Nanobody designs against the Veg protein

The target was the Veg protein from Bacillota: MEKLKTIATIKRDIEDHVGQKVTLKANGGRKKILVNNGVIESTYPSIFVVRLETDTQRTVTYSYSDVLTKTVQLYFAV

The starting nanobody, numbered sequentially along its chain, was: EVQLVESGGGLVQPGGSLTLSCAASGSISSFYTIAWYRQAPGKKRELVAGIHSNGELFYMDSVKGRFTISRDNAKNSVYLQMNSLRAEDTAVYYCAAQPRSDLFYQYWGQGTLVTVSS

All structures were computed, as was every judgment that a swap strengthened, weakened or maintained binding; nothing was measured.

(1) The binder swaps Phe58→Val/Gln98→Asn were predicted to impair binding relative to the starting nanobody, which remained the parent. Phe58 in CDR2 had rested against target Ile47, while Gln98 in CDR3 had contacted target Val60 and hydrogen-bonded to the backbone and side chain of target Thr61. The shorter replacements may not have reached these partners, but the design could not be placed reliably on the target.

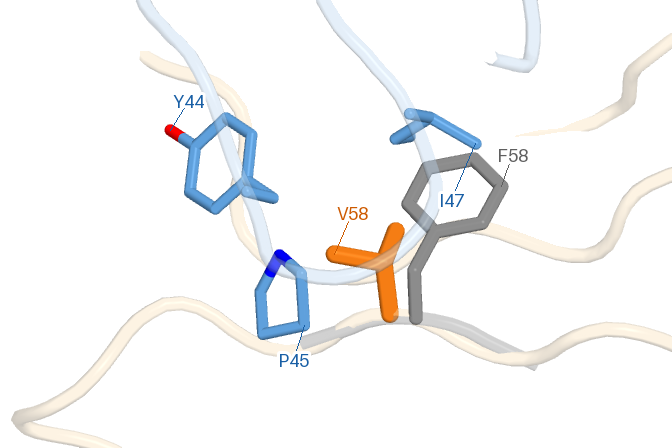
Phe58→Val near target Tyr44, Pro45 and Ile47, with the old side chain gray, the new one orange and target residues blue. Each close-up shows one of several predicted models, with close polar atoms joined by dashes; only those that persist from model to model count as bonds in the text.

(2) Gln98→Tyr/Leu103→Val was expected to reduce affinity sharply. In the parent, CDR3 Leu103 lay against target Ala26, and its backbone hydrogen-bonded to target Tyr62. No dependable model emerged, so a poor fit of the bulky tyrosine or the shorter, β-branched valine remained conjecture.

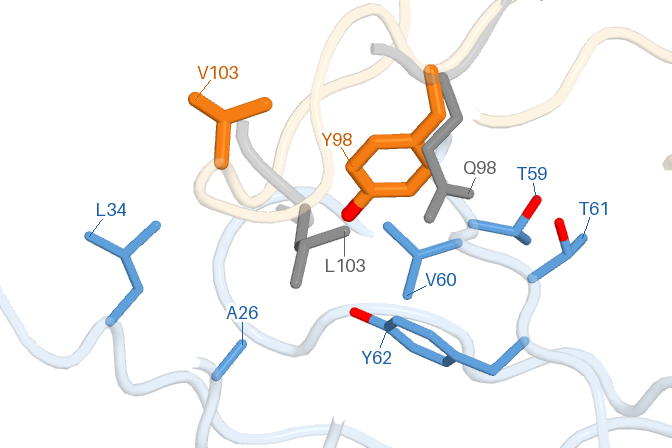
Gln98→Tyr/Leu103→Val overlaid on the parent's pose, with target Ala26, Val60, Thr61 and Tyr62.

(3) With Asn54→Asp/Leu103→Ser, predicted affinity was lower. Asn54 in CDR2 had only grazed target Ser65, whereas Leu103 had offered target Ala26 a nonpolar surface that serine lacks. The binding geometry was uncertain, and the added charge could also have contributed.

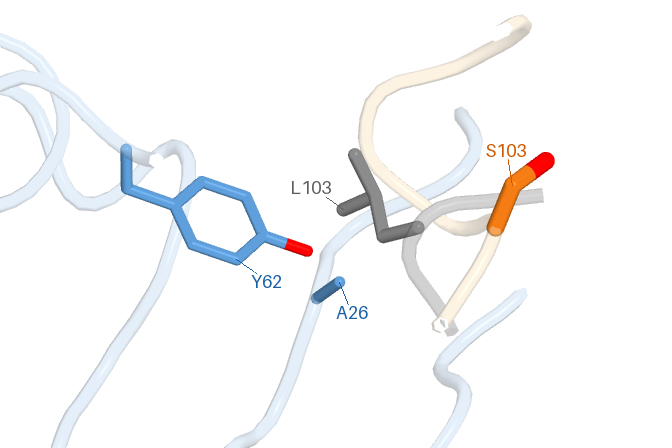
Leu103→Ser with target Ala26 and Tyr62.

(4) Gln98→Tyr/Gln106→Tyr underperformed the parent by a wide margin in silico. The two glutamines had hydrogen-bonded to target Thr61 and Thr59, respectively, along one strand. Rigid rings may have been poor substitutes for flexible amides there, although the new arrangement could not be established.

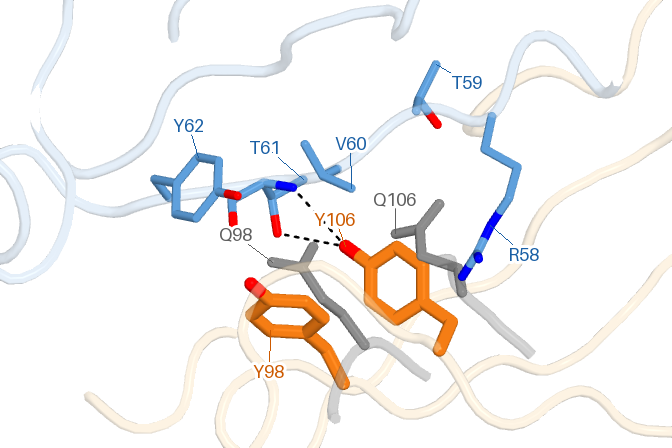
Gln98→Tyr/Gln106→Tyr with the target strand from Arg58 to Tyr62.

(5) Tyr59→Asp/Phe104→Tyr left predicted affinity essentially unchanged, and the parent was kept. Binder position 59 was peripheral with either residue. Phe104 in CDR3 had nestled among target Leu24, Leu34, Val35, Asn36 and Leu52. Tyrosine gave up target Leu24 and Val35 but reached target Arg58 and hydrogen-bonded to Asn36, perhaps an even exchange.

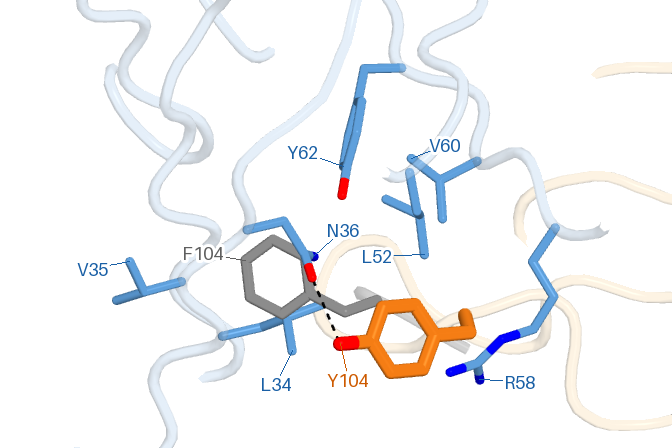
Phe104→Tyr with target Leu34, Asn36, Leu52 and Arg58.

(6) Tyr32→Phe/Ser101→Gly was predicted to destabilize the complex severely. Tyr32 in CDR1 had leaned on target Tyr62 and Asp66 and hydrogen-bonded to the latter, while Ser101 had no lasting contact. Phenylalanine lacks a hydroxyl to offer the carboxylate, and glycine may have loosened CDR3, but there was no trustworthy model in which to check either idea.

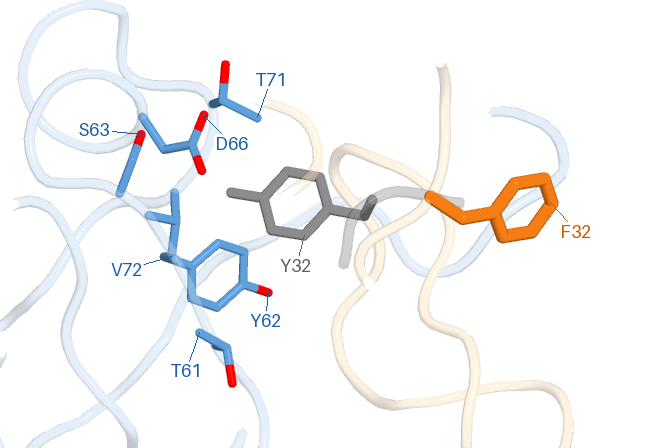
Tyr32→Phe with target Tyr62, Ser63 and Asp66.

(7) Arg100→Leu/Asp102→Asn was predicted to improve binding greatly, and this design became the parent. Neither charged residue had engaged the target consistently. Leu100 merely brushed target Asn27, but Asn102 settled against target Gly28 and Gly29. The backbone of binder Phe104 gained a hydrogen bond to target Arg58, while binder Tyr37 and His52 lost contacts with target Thr59 and Ser63, respectively. Neutral side chains may have let CDR3 lie closer to the exposed glycine backbone, though neither swap was tested alone.

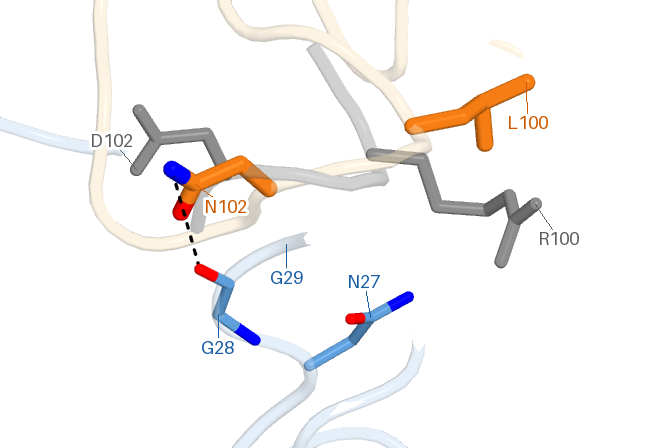
Arg100→Leu/Asp102→Asn with target Asn27, Gly28 and Gly29.

(8) For His52→Ser/Leu100→Phe, predicted affinity was lower than the new parent's. His52 in CDR2 had hydrogen-bonded to target Asp66, whereas serine, probably too short, found no regular partner. A hydrogen bond from the Phe100 backbone to target Asn27 apparently did not compensate.

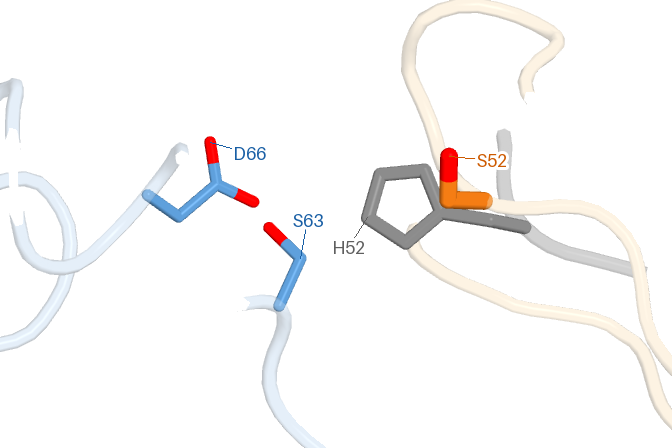
His52→Ser with target Ser63 and Asp66.

(9) Ser101→Ala/Leu103→Val was expected to reduce affinity substantially. In this parent, Ser101 and Leu103 formed backbone-to-backbone hydrogen bonds with target Gly29 and Asn27, respectively. Both bonds disappeared, along with the packing of position 103 against target Ala26 and the bond from binder His52 to target Asp66. The framework gained hydrogen bonds but brought its Lys44 near the similarly charged target Arg51. The original side chains may have held the loop in shape for backbone pairing.

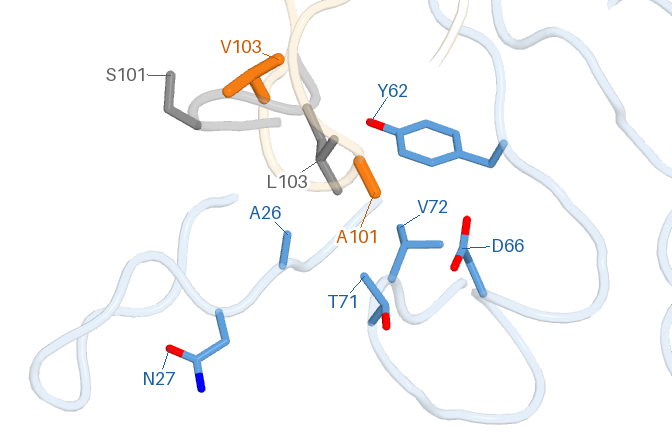
Ser101→Ala/Leu103→Val with target Ala26, Asn27, Tyr62 and Asp66.

(10) Leu103→Phe/Phe104→Tyr was predicted to impair binding strongly. Phe103 lay against target Tyr62 without leucine's links to target Ala26 and Asn27. Tyr104 retained only target Gly28 and Leu34 from a broad patch, and binder Ser101 lost its bond to target Gly29. Because Tyr104 had been tolerated in design 5, the bulk of Phe103 seemed the likelier cause, although the parents differed.

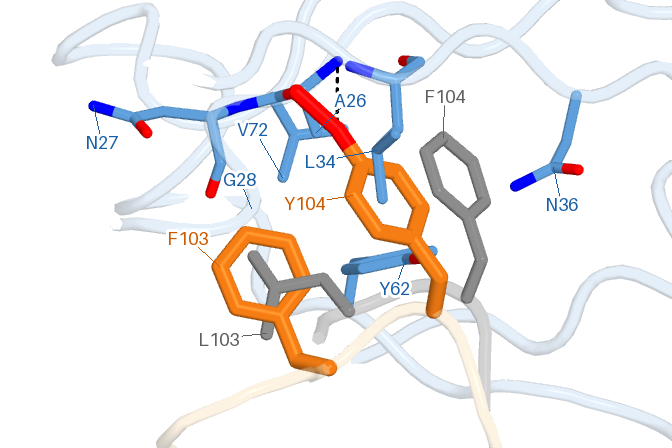
Leu103→Phe/Phe104→Tyr with target Ala26, Asn27, Gly28, Leu34 and Tyr62.

(11) Thr33→Ile/Ser101→Asp was expected to enhance affinity and was adopted as the parent. In CDR1, Thr33 had hydrogen-bonded to target Thr61; isoleucine instead packed against both Thr61 and Tyr62 of the target. Asp101 preserved the backbone bond with target Gly29. The added nonpolar contact was a plausible source of the gain, but it was not isolated.

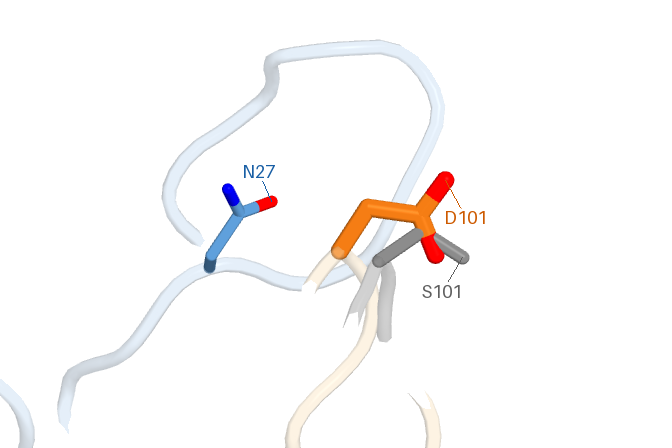
Ser101→Asp with target Asn27.

(12) Predicted affinity for Asp101→Gln/Leu103→Thr was much lower. Gln101 only skimmed target residues 27 to 29, without the backbone bond. Thr103 engaged target Tyr62 but not Ala26 or Asn27, and binder Asn102 lost its packing on the target glycines. As in design 9, a β-branched residue at 103 accompanied an apparent loosening of the loop.

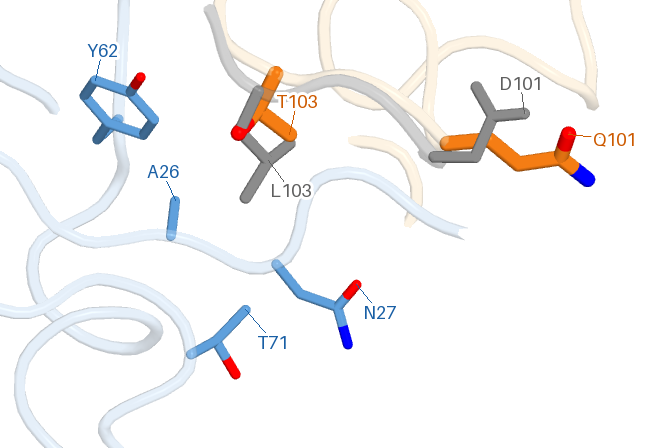
Asp101→Gln/Leu103→Thr with target Ala26, Asn27, Tyr62 and Thr71.

(13) Asn54→Gln/Asp101→Ser roughly matched the parent in silico and was not carried forward. Neither amide at position 54 made a persistent contact, and serine kept the backbone bond with target Gly29. This suggested that the charge of Asp101 mattered little.

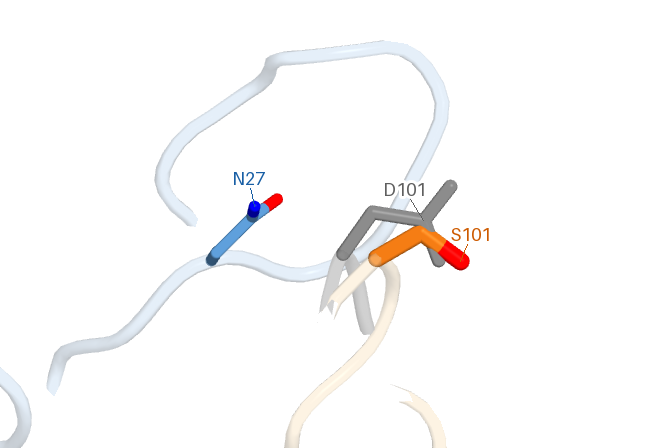
Asp101→Ser with target Asn27.

(14) Asn102→Tyr/Gln106→Asp was predicted to destabilize the complex markedly. Where Asn102 had fitted against target Gly28 and Gly29, tyrosine contacted target Leu34 instead, perhaps being too large for the original site. Binder position 106 remained in only glancing contact around target Thr59, so the contacts said little about its share of the loss.

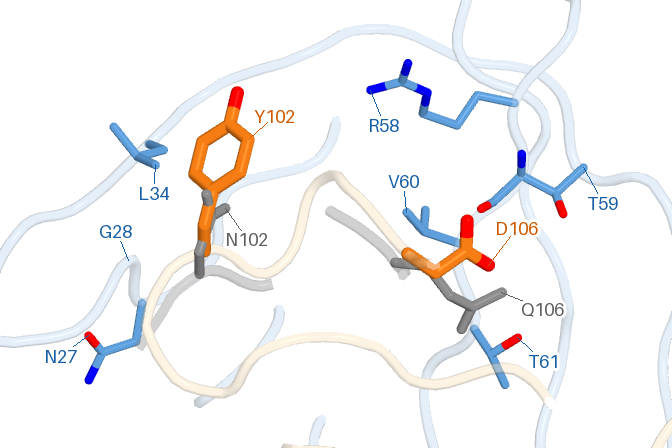
Asn102→Tyr/Gln106→Asp with target Gly28, Leu34, Thr59 and Val60.

(15) Ile33→Val/His52→Ala greatly underperformed the parent in silico. Both smaller residues fell out of regular contact, removing the packing against target Thr61 and Tyr62 and the hydrogen bond to target Asp66. Side-chain reach therefore appeared important at one or both positions.

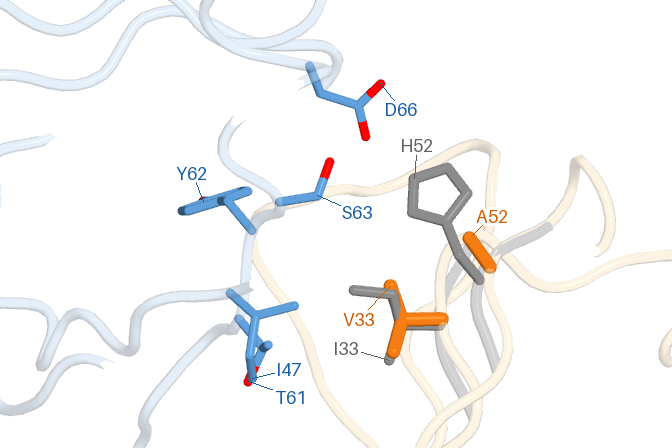
Ile33→Val/His52→Ala with target Thr61, Tyr62 and Asp66.

(16) Ile33→Lys/Phe58→Tyr was expected to reduce affinity steeply. Lysine scarcely met target Thr61 and probably suited this site poorly, being charged and flexible where isoleucine was compact and nonpolar. Tyr58 kept phenylalanine's contact with target Ile47 but not with Ser46, and binder Gln98 lost its packing against target Val60.

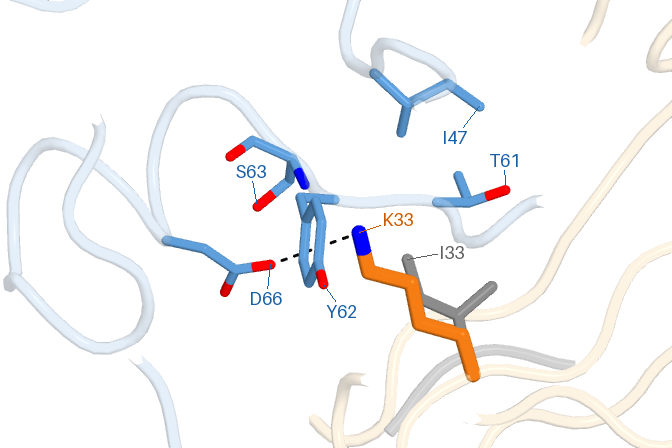
Ile33→Lys with target Ile47, Thr61 and Tyr62.

(17) With Phe58→Leu/Gln98→Met, predicted affinity was far lower. The swaps removed a ring that had covered target Ser46 and Ile47 and an amide that had bonded to the backbone of target Thr61. Methionine cannot reproduce an amide's hydrogen bonding, which may have contributed. As with every other design that replaced Gln98, the complex could not be modelled with confidence.

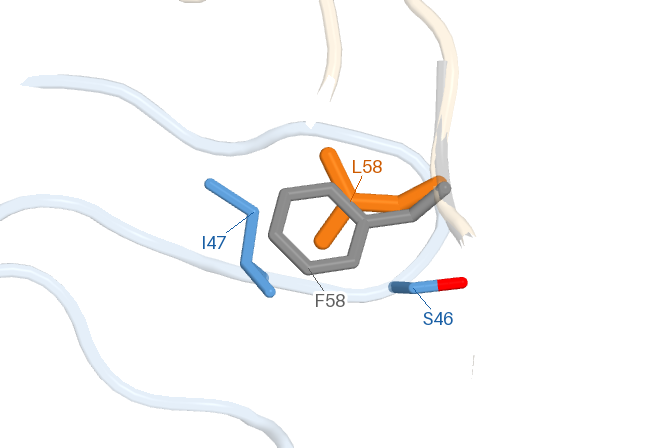
Phe58→Leu overlaid on the parent's pose, with target Ser46 and Ile47.

(18) Asp101→Ser/Tyr105→Gln was predicted to stabilize the complex and became the parent. Ser101 retained the pairing with target Gly29 and added a hydrogen bond from its backbone to target Asn27. Tyr105 had rested on target Arg58, whereas glutamine only brushed target Arg58 and Val60, and binder Gln98 gained packing against target Thr61. Since Asp101→Ser had been part of the neutral design 13, the slimmer residue at 105 may have helped the loop settle, though its own contacts did not explain the gain.

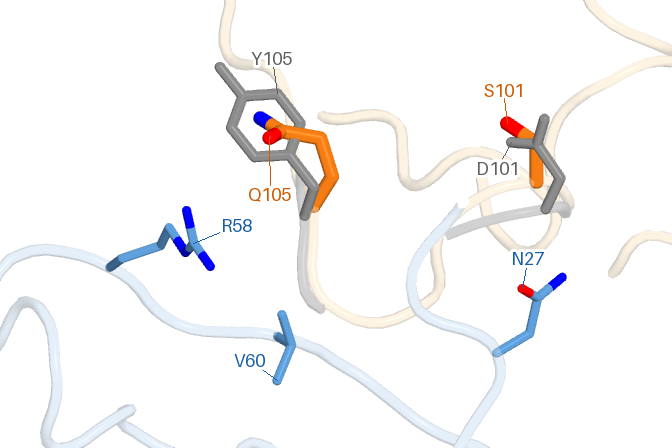
Asp101→Ser/Tyr105→Gln with target Asn27, Arg58 and Val60.

(19) Ser101→Leu/Leu103→Thr was predicted to impair binding severely. Leu101 lacked serine's backbone bonds to target Asn27 and Gly29. Thr103 added packing and a hydrogen bond with target Tyr62 but relinquished target Ala26 and Asn27. Binder Asn102 and Phe104 also lost interactions with target Gly28, again suggesting that the loop had slipped from this stretch.

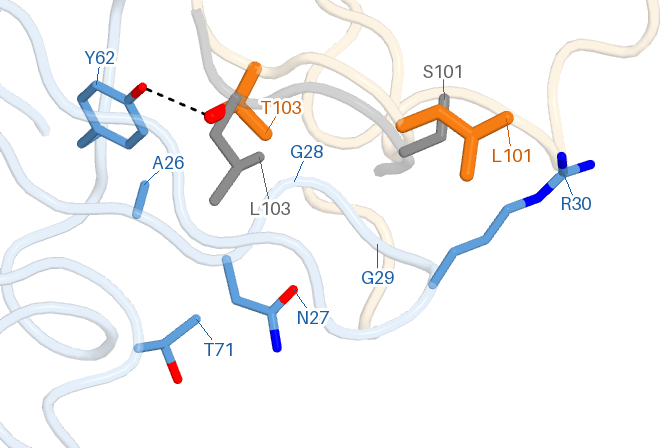
Ser101→Leu/Leu103→Thr with target Ala26, Asn27, Gly28, Gly29 and Tyr62.

The best overall was design 18, which differed from the start by Thr33→Ile/Arg100→Leu/Asp102→Asn/Tyr105→Gln. Its predicted affinity was much higher than that of the starting nanobody, and its interface was modelled with confidence. Its sequence was: EVQLVESGGGLVQPGGSLTLSCAASGSISSFYIIAWYRQAPGKKRELVAGIHSNGELFYMDSVKGRFTISRDNAKNSVYLQMNSLRAEDTAVYYCAAQPLSNLFQQYWGQGTLVTVSS

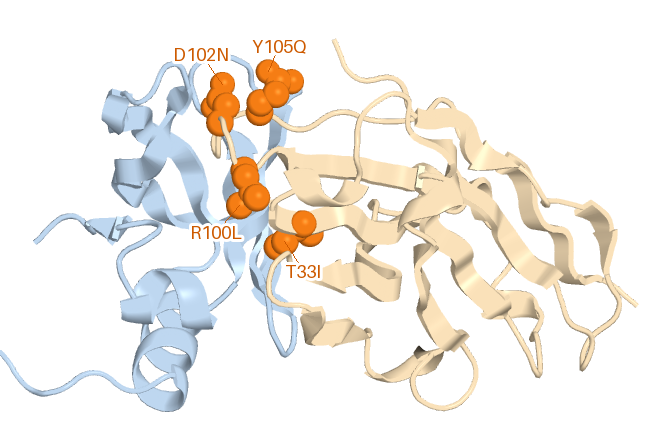
The final complex, with the target pale blue, the binder pale orange and side chains that differ from the start as orange spheres.

The predictions favored a binder whose CDR3 followed target Ala26 to Gly29 closely, pairing backbone with backbone. This went with uncharged Leu100 and Asn102, serine or aspartate at 101, and leucine at 103, while Phe104 covered the nonpolar patch of target Leu24, Leu34 and Leu52. Around target Val60 to Tyr62, they favored the amide of binder Gln98 and the nonpolar bulk of Ile33. Binder Tyr32 and His52 supplied hydrogen bonds to target Asp66, and binder Leu47 and Phe58 provided hydrophobic cover around target Tyr44 and Ile47. Position 105 did not need a ring.

The predictions disfavored every design that replaced binder Gln98, Leu103 or Phe58, as well as those that shortened His52, shortened or charged Ile33, removed the Tyr32 hydroxyl or put a ring at 102. Because all swaps were made in pairs, these preferences for individual positions remained inferences.